Mutations in a minibinder against a phospholipase C/D domain-containing protein

The target was a phospholipase C/D domain-containing protein from Peptoniphilaceae.

Target sequence, possibly a single domain: MIRHYKDESIKYISKEIVLLIHLFRYSKLEDLTKIQNNYFSRKIGIISHYLCDYTCYPHAYRKTYMGNMREHMLYESELNRYSATHEFEKLEFEMLKVSNDSNLTSIVEEYIEKIVSEYMYSEPSFSNDLNFGFLLAYKITSFIIEAIHSYNEEMSYQFI

Starting binder sequence: MSKKDKKDKDKDDGKGFSRFMALIAAAIVYEVFKRFAKESGSGPYKKALIKLLDSFIDFMSDLLGMSKDDVKEALEDILDKASKKNK

This is the structural model for those sequences.
């Protein structure tokens, strides 16, 4: 049950990532209205927060959720205190590539699951929470922007 | 609305308990936008990325109850640690 709940969350976020890319691929970023800018910015913020939570120990280990709210809050307080002196380590990981966009949701989902799986096989630590969170959110945010830009360039070539 | 009109999970993503994780996530987004804007040279695409970044800072300002300048300062502090350039 809890595994399905977590798996459904990653699937949900993967769909939101792909939807965001598709909604904006035909609209040049330079032509966005204020409302579109606000929507894009809000969705990016929500997506990135979900991604960082996937590599946060209480969220990643599903049993902390319903009956352990006090422990969850204490963990995040300690993590915040630890972060004051944390030295981020850039973790090496492959870039997400867009091969053509069929099954893009499944590709994104598998990519997120792979990084989260690497995180869960690593030693539990505040350092790993922060380093993997940075890795995951950075890779996905970069992919969203790159994918939209790539589609926009493709449209420009076809339209001339 | 006095209560946030967000989904069932919004309380966990809200200002109180998830503030630090929201700041980390925001710092990463901020860094990505700045990188793409810097790499784009000059032109409409760069201006669009800067406009999106400003819109994002506005969103974070509203979400966190902080001024835009305080948000930028907090994100820059996180990114300074992440870049290691000063370490």
């Amino acid at each position: 049950m809890i595994r399905h709940y977590k798996d459904e969350s990653i699937k949900y976020i993967s769909k939101e990532i792909v939807l965001l890319i598709h909604l904006f691929r035909y609209s040049k970023l330079e032509d966005l209205t204020k409302i579109q800018n606000n929507y894009f910015s809000r969705k990016i913020g929500i997506i990135s927060h979900y991604l960082c939570d996937y590599t946060c120990y209480p969220h990643a280990y599903r049993k902390t959720y319903m009956g352990n709210m006090r422990e969850h809050m204490l963990y995040e307080s300690e993590l915040n205190r630890y972060s004051a002196t944390h030295e981020f380590e850039k973790l090496e990981f492959e870039m997400l590539k867009v091969s053509n966009d069929s099954n893009l949701t499944s590709i994104v989902e598998e990519y997120i699951e792979k990084i989260v799986s690497e995180y869960m096989y690593s030693e539990p630590s505040f350092s790993n929470d922060l380093n993997f969170g940075f890795l995951l959110a950075y890779k996905i945010t970069s992919f969203i922007i790159e994918a939209i830009h790539s589609y926009n360039e493709e449209m420009s070539y076809q339209f001339i | 609305m006095s209560k946030k009109d967000k989904k069932d999970k919004d309380k966990d993503d809200g200002k109180g308990f998830s503030r630090f994780m929201a700041l980390i996530a925001a710092a990463i987004v901020y860094e990505v936008f700045k990188r793409f804007a810097k790499e784009s040279g000059s032109g409409p695409y760069k201006k669009a990325l800067i406009k999106l970044l400003d819109s994002f800072i506005d969103f974070m300002s509203d979400l966190l109850g902080m001024s835009k300048d305080d948000v930028k300062e907090a994100l820059e502090d996180i990114l300074d640690k992440a870049s290691k350039k000063n370490k």

All structures and binding outcomes here were computational predictions, and none was measured experimentally.

The first candidate had isoleucine in place of Met21 in binder helix 2 and arginine in place of Lys51 in helix 3. It scored above the starting design. Ile21 kept methionine's contact with target Cys52 and added His49. Lys51 had only grazed the target, whereas arginine, a versatile hydrogen-bond donor, bonded to the backbone of target loop residues Leu29 and Glu30. Either change could have helped, and both were carried into the reference, the best design so far.

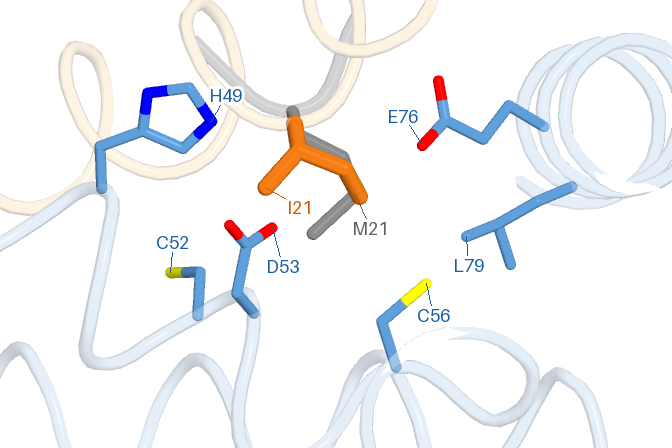
Isoleucine (orange) in place of binder Met21 (gray), with target residues including His49 and Cys52 in blue. In every panel, a dashed line is a polar contact in that particular model; only those that persist from model to model count as bonds in the text.

Phenylalanine in place of Ile28 in helix 2, with valine in place of Ala48 in helix 3, was strongly disfavored by the calculation. Ile28 had rested against target Phe134, Ala137 and Tyr138. The ring left Tyr138 and reached Cys52, Phe88 and Gly133. Val48 kept alanine's partners, but binder Pro44 and Leu52 lost target Glu30 and Leu29, respectively. The added bulk may have shifted the helices, and neither mutation was kept.

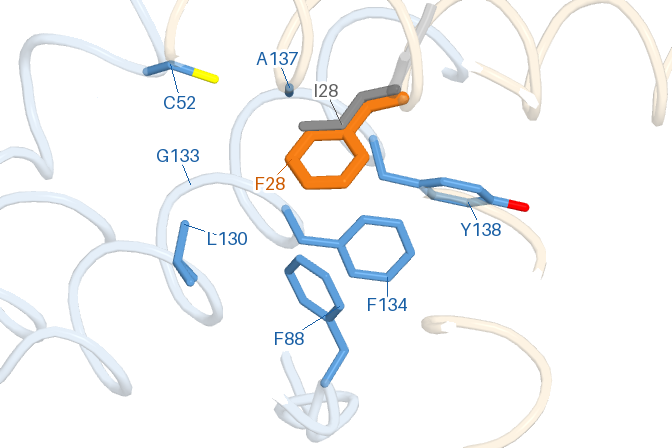
Phenylalanine in place of binder Ile28, with target Cys52, Phe88, Phe134 and Tyr138.

With proline in place of Glu31 in helix 2 and phenylalanine in place of Ala82 in helix 4, the predicted effect was negative. Phe82 added target Phe134 to the existing contact with Phe88, while position 31 lost its faint contact with target Tyr138. Proline lacks the backbone hydrogen that holds a helix together, making it the likelier cause. Both mutations were dropped.

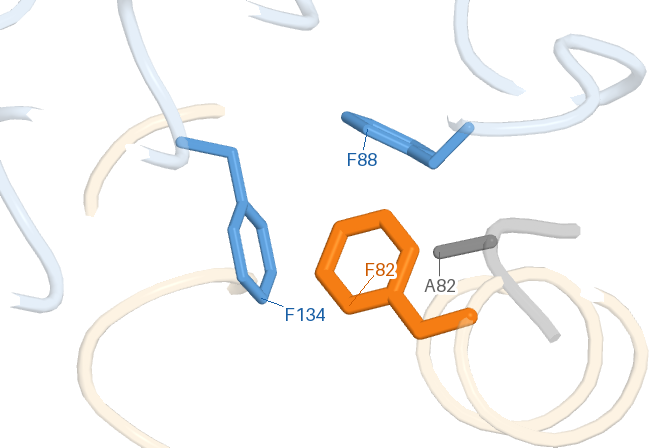
Phenylalanine in place of binder Ala82, with target Phe88 and Phe134.

Tryptophan in place of Tyr45 in helix 3 scored below the reference. The larger ring retained target Leu29 and His149 and also reached Ile145, and binder Arg35 gained packing against target Tyr138. These contacts did not explain the decline. Tyrosine stayed.

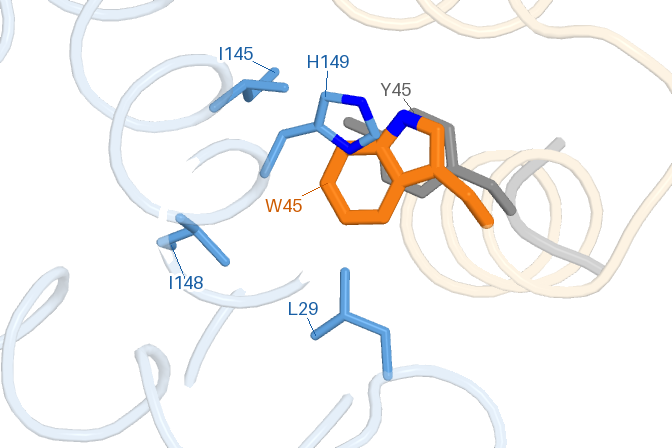
Tryptophan in place of binder Tyr45, with target Leu29, Ile145 and His149.

Lysine in place of Ile21 and isoleucine in place of Val32, both in helix 2, were predicted to diminish binding greatly and were discarded. Ile21 had lain against target His49 and Cys52, and Val32 against target Tyr138, Thr141 and Ser142. The mutated binder could not be placed reliably, so its contacts were unknown. Burying a charge at 21 or crowding the site at 32 could each have been responsible.

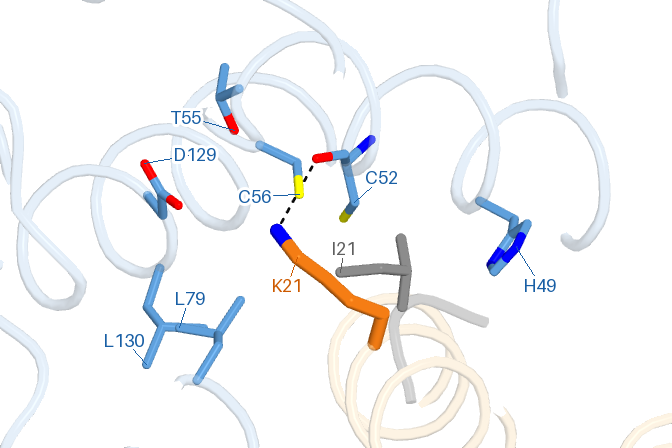
Lysine in place of binder Ile21, with target His49, Cys52 and Leu130.

The calculation disfavored tyrosine in place of Phe17, early in helix 2. Phenylalanine had only brushed target Glu76 in the reference. Tyrosine lay against target Cys56, Pro58, His59 and Glu76, with a backbone hydrogen bond to Glu76. The broader contact left the result unexplained, although partly burying a hydroxyl can be costly. Phe17 was retained.

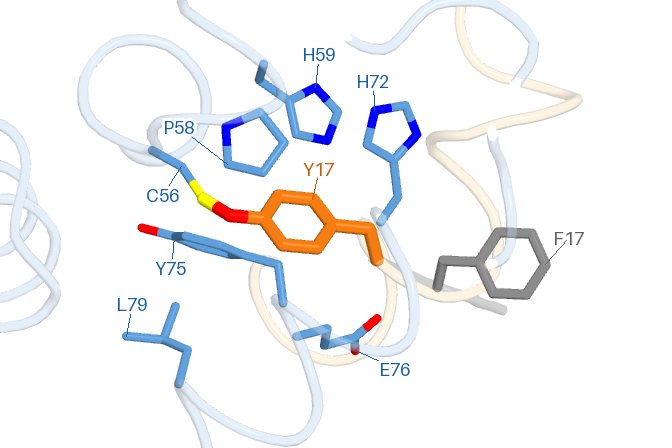
Tyrosine in place of binder Phe17, with target Cys56, Pro58, His59 and Glu76.

A candidate with threonine in place of Phe17 and leucine in place of Phe20, a helical turn apart, scored below the reference and was set aside. Thr17 hydrogen-bonded to target Glu76. Leu20 kept target Leu79, Asn80 and Ser83 but no longer reached Leu130, and binder Lys81 stopped packing against target Ala84. The new polar bond may not have made up for the lost aromatic surface.

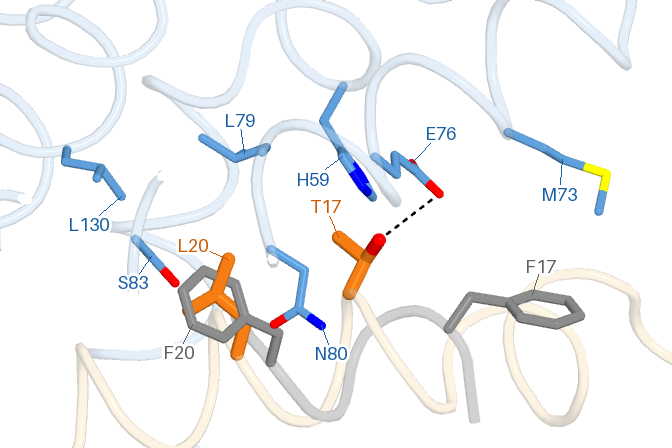
Leucine in place of binder Phe20 and threonine in place of Phe17, with target Glu76, Leu79, Asn80 and Leu130.

Glycine in place of Ser18 and lysine in place of Arg35, toward opposite ends of helix 2, were together predicted to be neutral. Position 18 bonded to target Glu76 through its backbone, which glycine could still do. At 35, a hydrogen bond to target Tyr138 gave way to packing against the same residue, perhaps an even trade. The reference was unchanged.

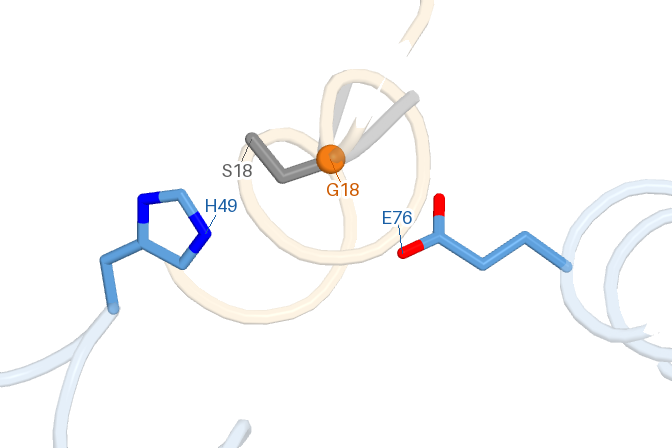
Glycine in place of binder Ser18, with target His49 and Glu76.

Phenylalanine in place of Ile28, this time with lysine in place of Arg51, scored far below the reference. The ring again left target Tyr138 and reached Cys52, Phe88 and Gly133, while binder Ala82 lost Phe88. Lys51 gave up the bonds to the backbone of target Leu29 and Glu30. Phe28 was common to two large declines, which suggested it was too bulky, though it was never tested alone. Neither mutation was adopted.

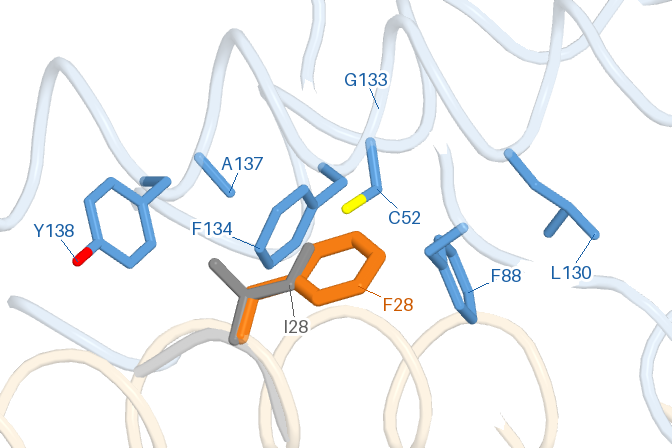
Phenylalanine in place of binder Ile28, with target Phe88, Gly133, Phe134 and Ala137.

For leucine in place of Val32 in helix 2 and threonine in place of Phe56 in helix 3, the predicted effect was strongly negative. Val32 had fitted among target Tyr138, Thr141 and Ser142, and Phe56 had rested on target Ser41. No dependable model of the new complex emerged. Crowding at 32 was plausible, as with isoleucine, but so was destabilization from replacing a large hydrophobic residue at 56. The pair was rejected.

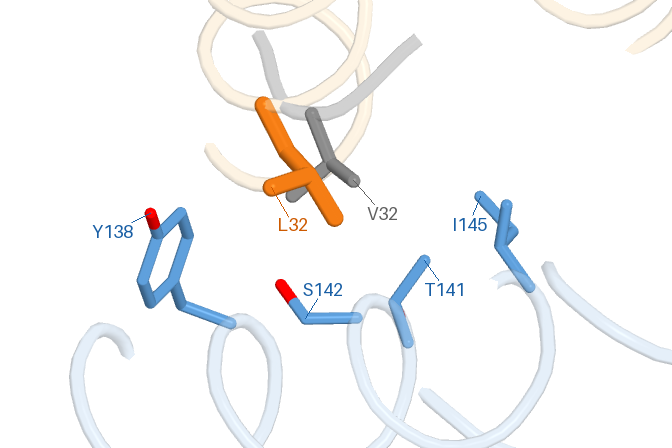
Leucine in place of binder Val32, with target Tyr138, Thr141, Ser142 and Ile145.

Lysine in place of Asp13 in a binder loop, with histidine in place of Phe36 in helix 2, scored about level with the reference and was not kept. Position 13 had no lasting contact with the target in either form. His36 held on to target Ser142 and Ile145 but lost Glu146, suggesting that a smaller, more polar ring could serve there.

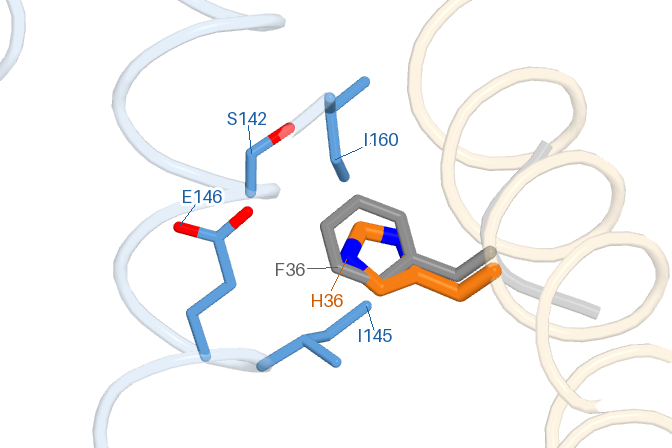
Histidine in place of binder Phe36, with target Ser142, Ile145 and Glu146.

Glycine in place of Pro44 and tyrosine in place of Phe59, both in helix 3, were predicted to boost binding. Gly44 only skimmed target Glu30, where proline had packed. Tyr59 stayed against target Arg42, a suitable partner for an aromatic ring. Elsewhere, binder Arg35 gained packing against target Tyr138, and binder Ser55 a hydrogen bond to target Asn38. The helix may have settled more favorably, but neither mutation could be credited alone. Both entered the reference.

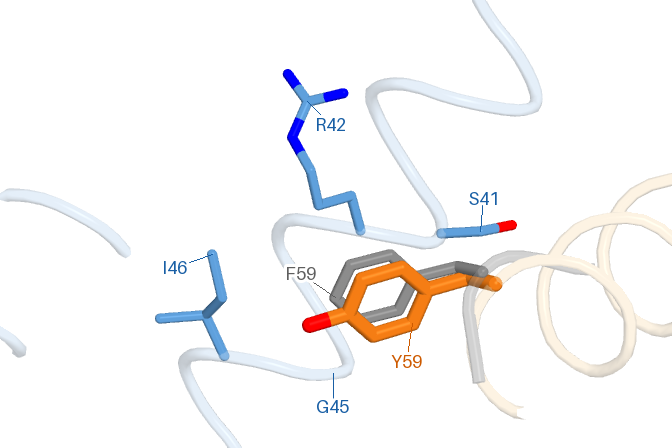
Tyrosine in place of binder Phe59, with target Ser41, Arg42, Gly45 and Ile46.

Lysine in place of Arg35, combined with glutamate in place of Ala48, was predicted to be highly deleterious. Lys35 lost the hydrogen bond to target Tyr138. Glu48 gained one to target Asn37 but remained against Leu29 and the acidic Glu30, and binder Leu52 lost Leu29. Since Lys35 had been tolerated in an earlier pair, glutamate's size or charge was the likelier problem. The same Leu52 contact had disappeared in the Val48 candidate, hinting at limited room. Both mutations were dropped.

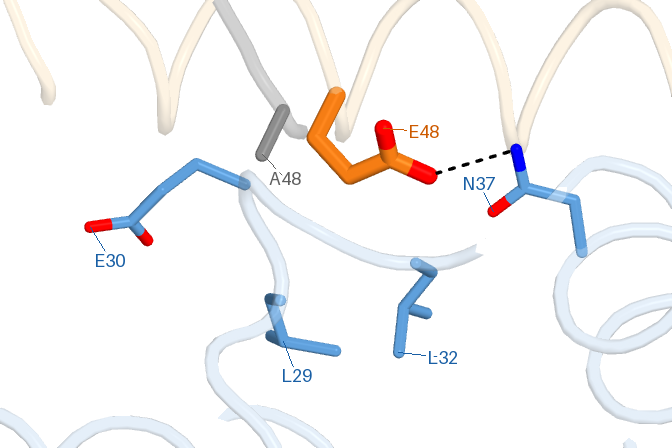
Glutamate in place of binder Ala48, with target Leu29, Glu30, Leu32 and Asn37.

Alanine in place of Ile28, made on its own, was favored by the calculation and joined the reference. Its methyl group still met target Phe134, Ala137 and Tyr138. Binder Ile24, Glu31 and Tyr59 gained packing against target Phe134, Tyr138 and Gly45, respectively, although binder Phe33 lost target Phe40 and binder Ser55 lost its bond to target Asn38. A small, helix-favoring residue probably let helix 2 sit closer, consistent with the declines in both Phe28 candidates.

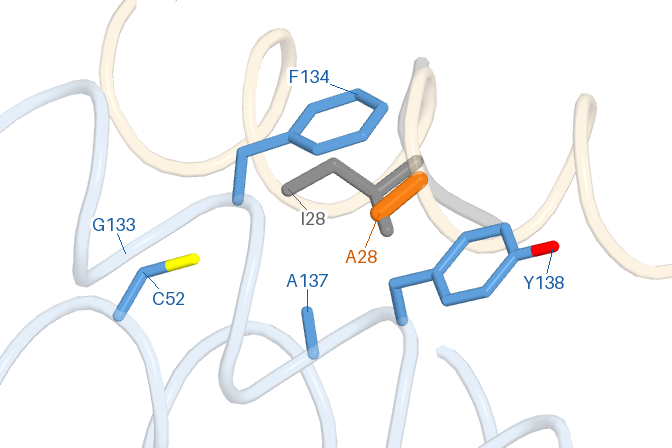
Alanine in place of binder Ile28, with target Phe134, Ala137 and Tyr138.

Arginine in place of Lys81 in helix 4 had little predicted effect. It preserved the packing against target Ala84 and the bond to the backbone of Ser83, and added a bond to the backbone of target His86. Competition from water may have left that bond worth little. Lys81 remained.

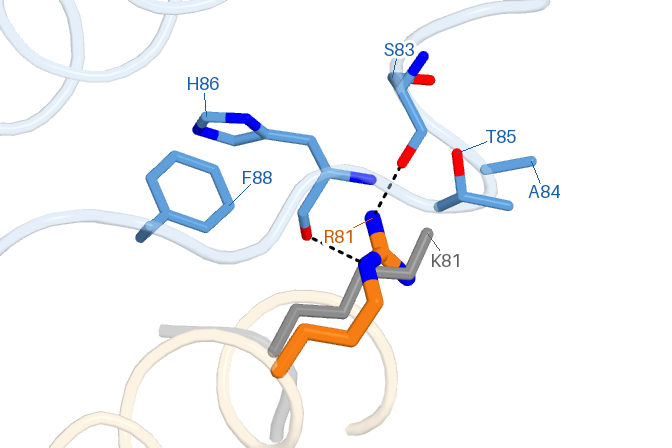
Arginine in place of binder Lys81, with target Ser83, Ala84 and His86.

With tyrosine in place of Ala82, the candidate scored about the same as the reference and was not adopted. Like phenylalanine earlier, tyrosine kept target Phe88 and added Phe134. A ring thus seemed tolerable here, strengthening the suspicion that Pro31 had caused that earlier decline.

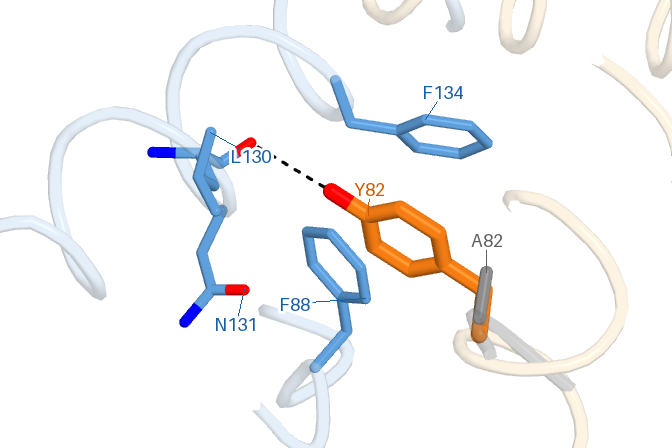
Tyrosine in place of binder Ala82, with target Phe88, Leu130 and Phe134.

Methionine in place of Asn86, at the end of helix 4, was predicted to be neutral. Asparagine had made only glancing contact with target Lys90, whereas methionine reached target Phe134. A hydrophobic contact so near the chain end may have been too mobile to matter, and Asn86 stayed.

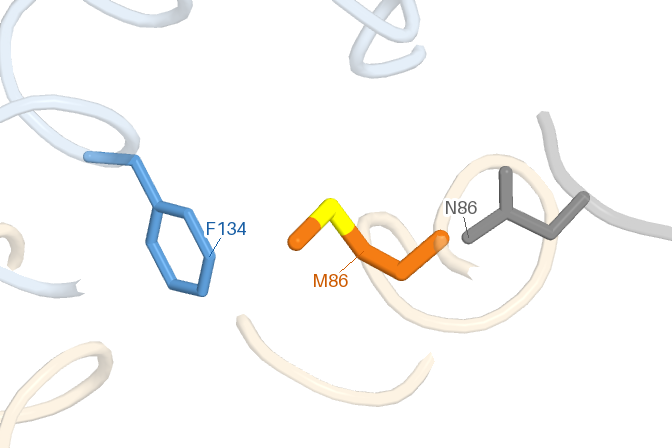
Methionine in place of binder Asn86, with target Phe134 and the old binder overlaid on the new pose.

The calculation neither favored nor disfavored phenylalanine in place of Gly14, at the start of helix 2. Glycine had scarcely met target Glu76, and the ring found no stable partner, so the position appeared peripheral. Glycine was kept.

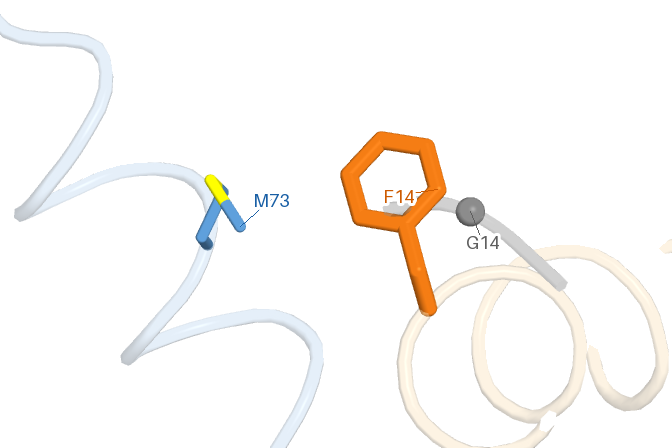
Phenylalanine in place of binder Gly14, with target Met73 and the old binder overlaid on the new pose.

The best design overall carried Ile21, Ala28, Gly44, Arg51 and Tyr59. It scored far above the starting design, and its interface was predicted with confidence.

Final binder sequence: MSKKDKKDKDKDDGKGFSRFIALIAAAAVYEVFKRFAKESGSGGYKKALIRLLDSFIDYMSDLLGMSKDDVKEALEDILDKASKKNK

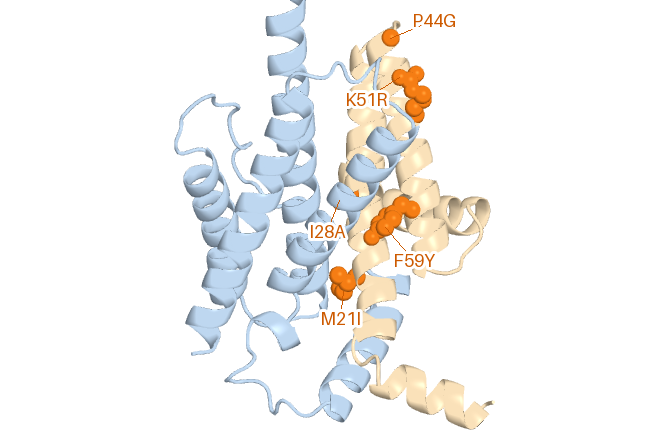
The whole final complex, with the target in pale blue, the binder in pale orange and side chains that differ from the start as orange spheres.

Overall, the predictions favored a largely hydrophobic face on binder helix 2, with side chains sized to their sites. The clearest preference was for alanine at 28, against target Phe134, Ala137 and Tyr138. Around it, the best design had Phe17 near target His59 and Glu76, Phe20 reaching target Leu130, a nonpolar Ile21 on target Cys52, a compact Val32 by target Thr141 and a ring at 36 on target Ile145. On helix 3, the favored combination was Tyr45 and a small Ala48 against target Leu29, Arg51 bonding to the backbone of target Glu30, and Gly44 together with Tyr59, which lay on target Arg42. Several of these preferences rested on paired mutations. Helix 4 covered target Ala84 and Phe88, but extra contacts from that helix brought no predicted gain.

The predictions argued against tyrosine at binder position 17 and tryptophan at 45. Less certainly, because the mutations came in pairs, they also argued against a ring at 28, larger residues at 32 or 48, lysine at 21, proline at 31, threonine at 56 and removing the rings at 17 and 20 together. Against this target, a close fit appeared to count for more than additional contacts from larger side chains.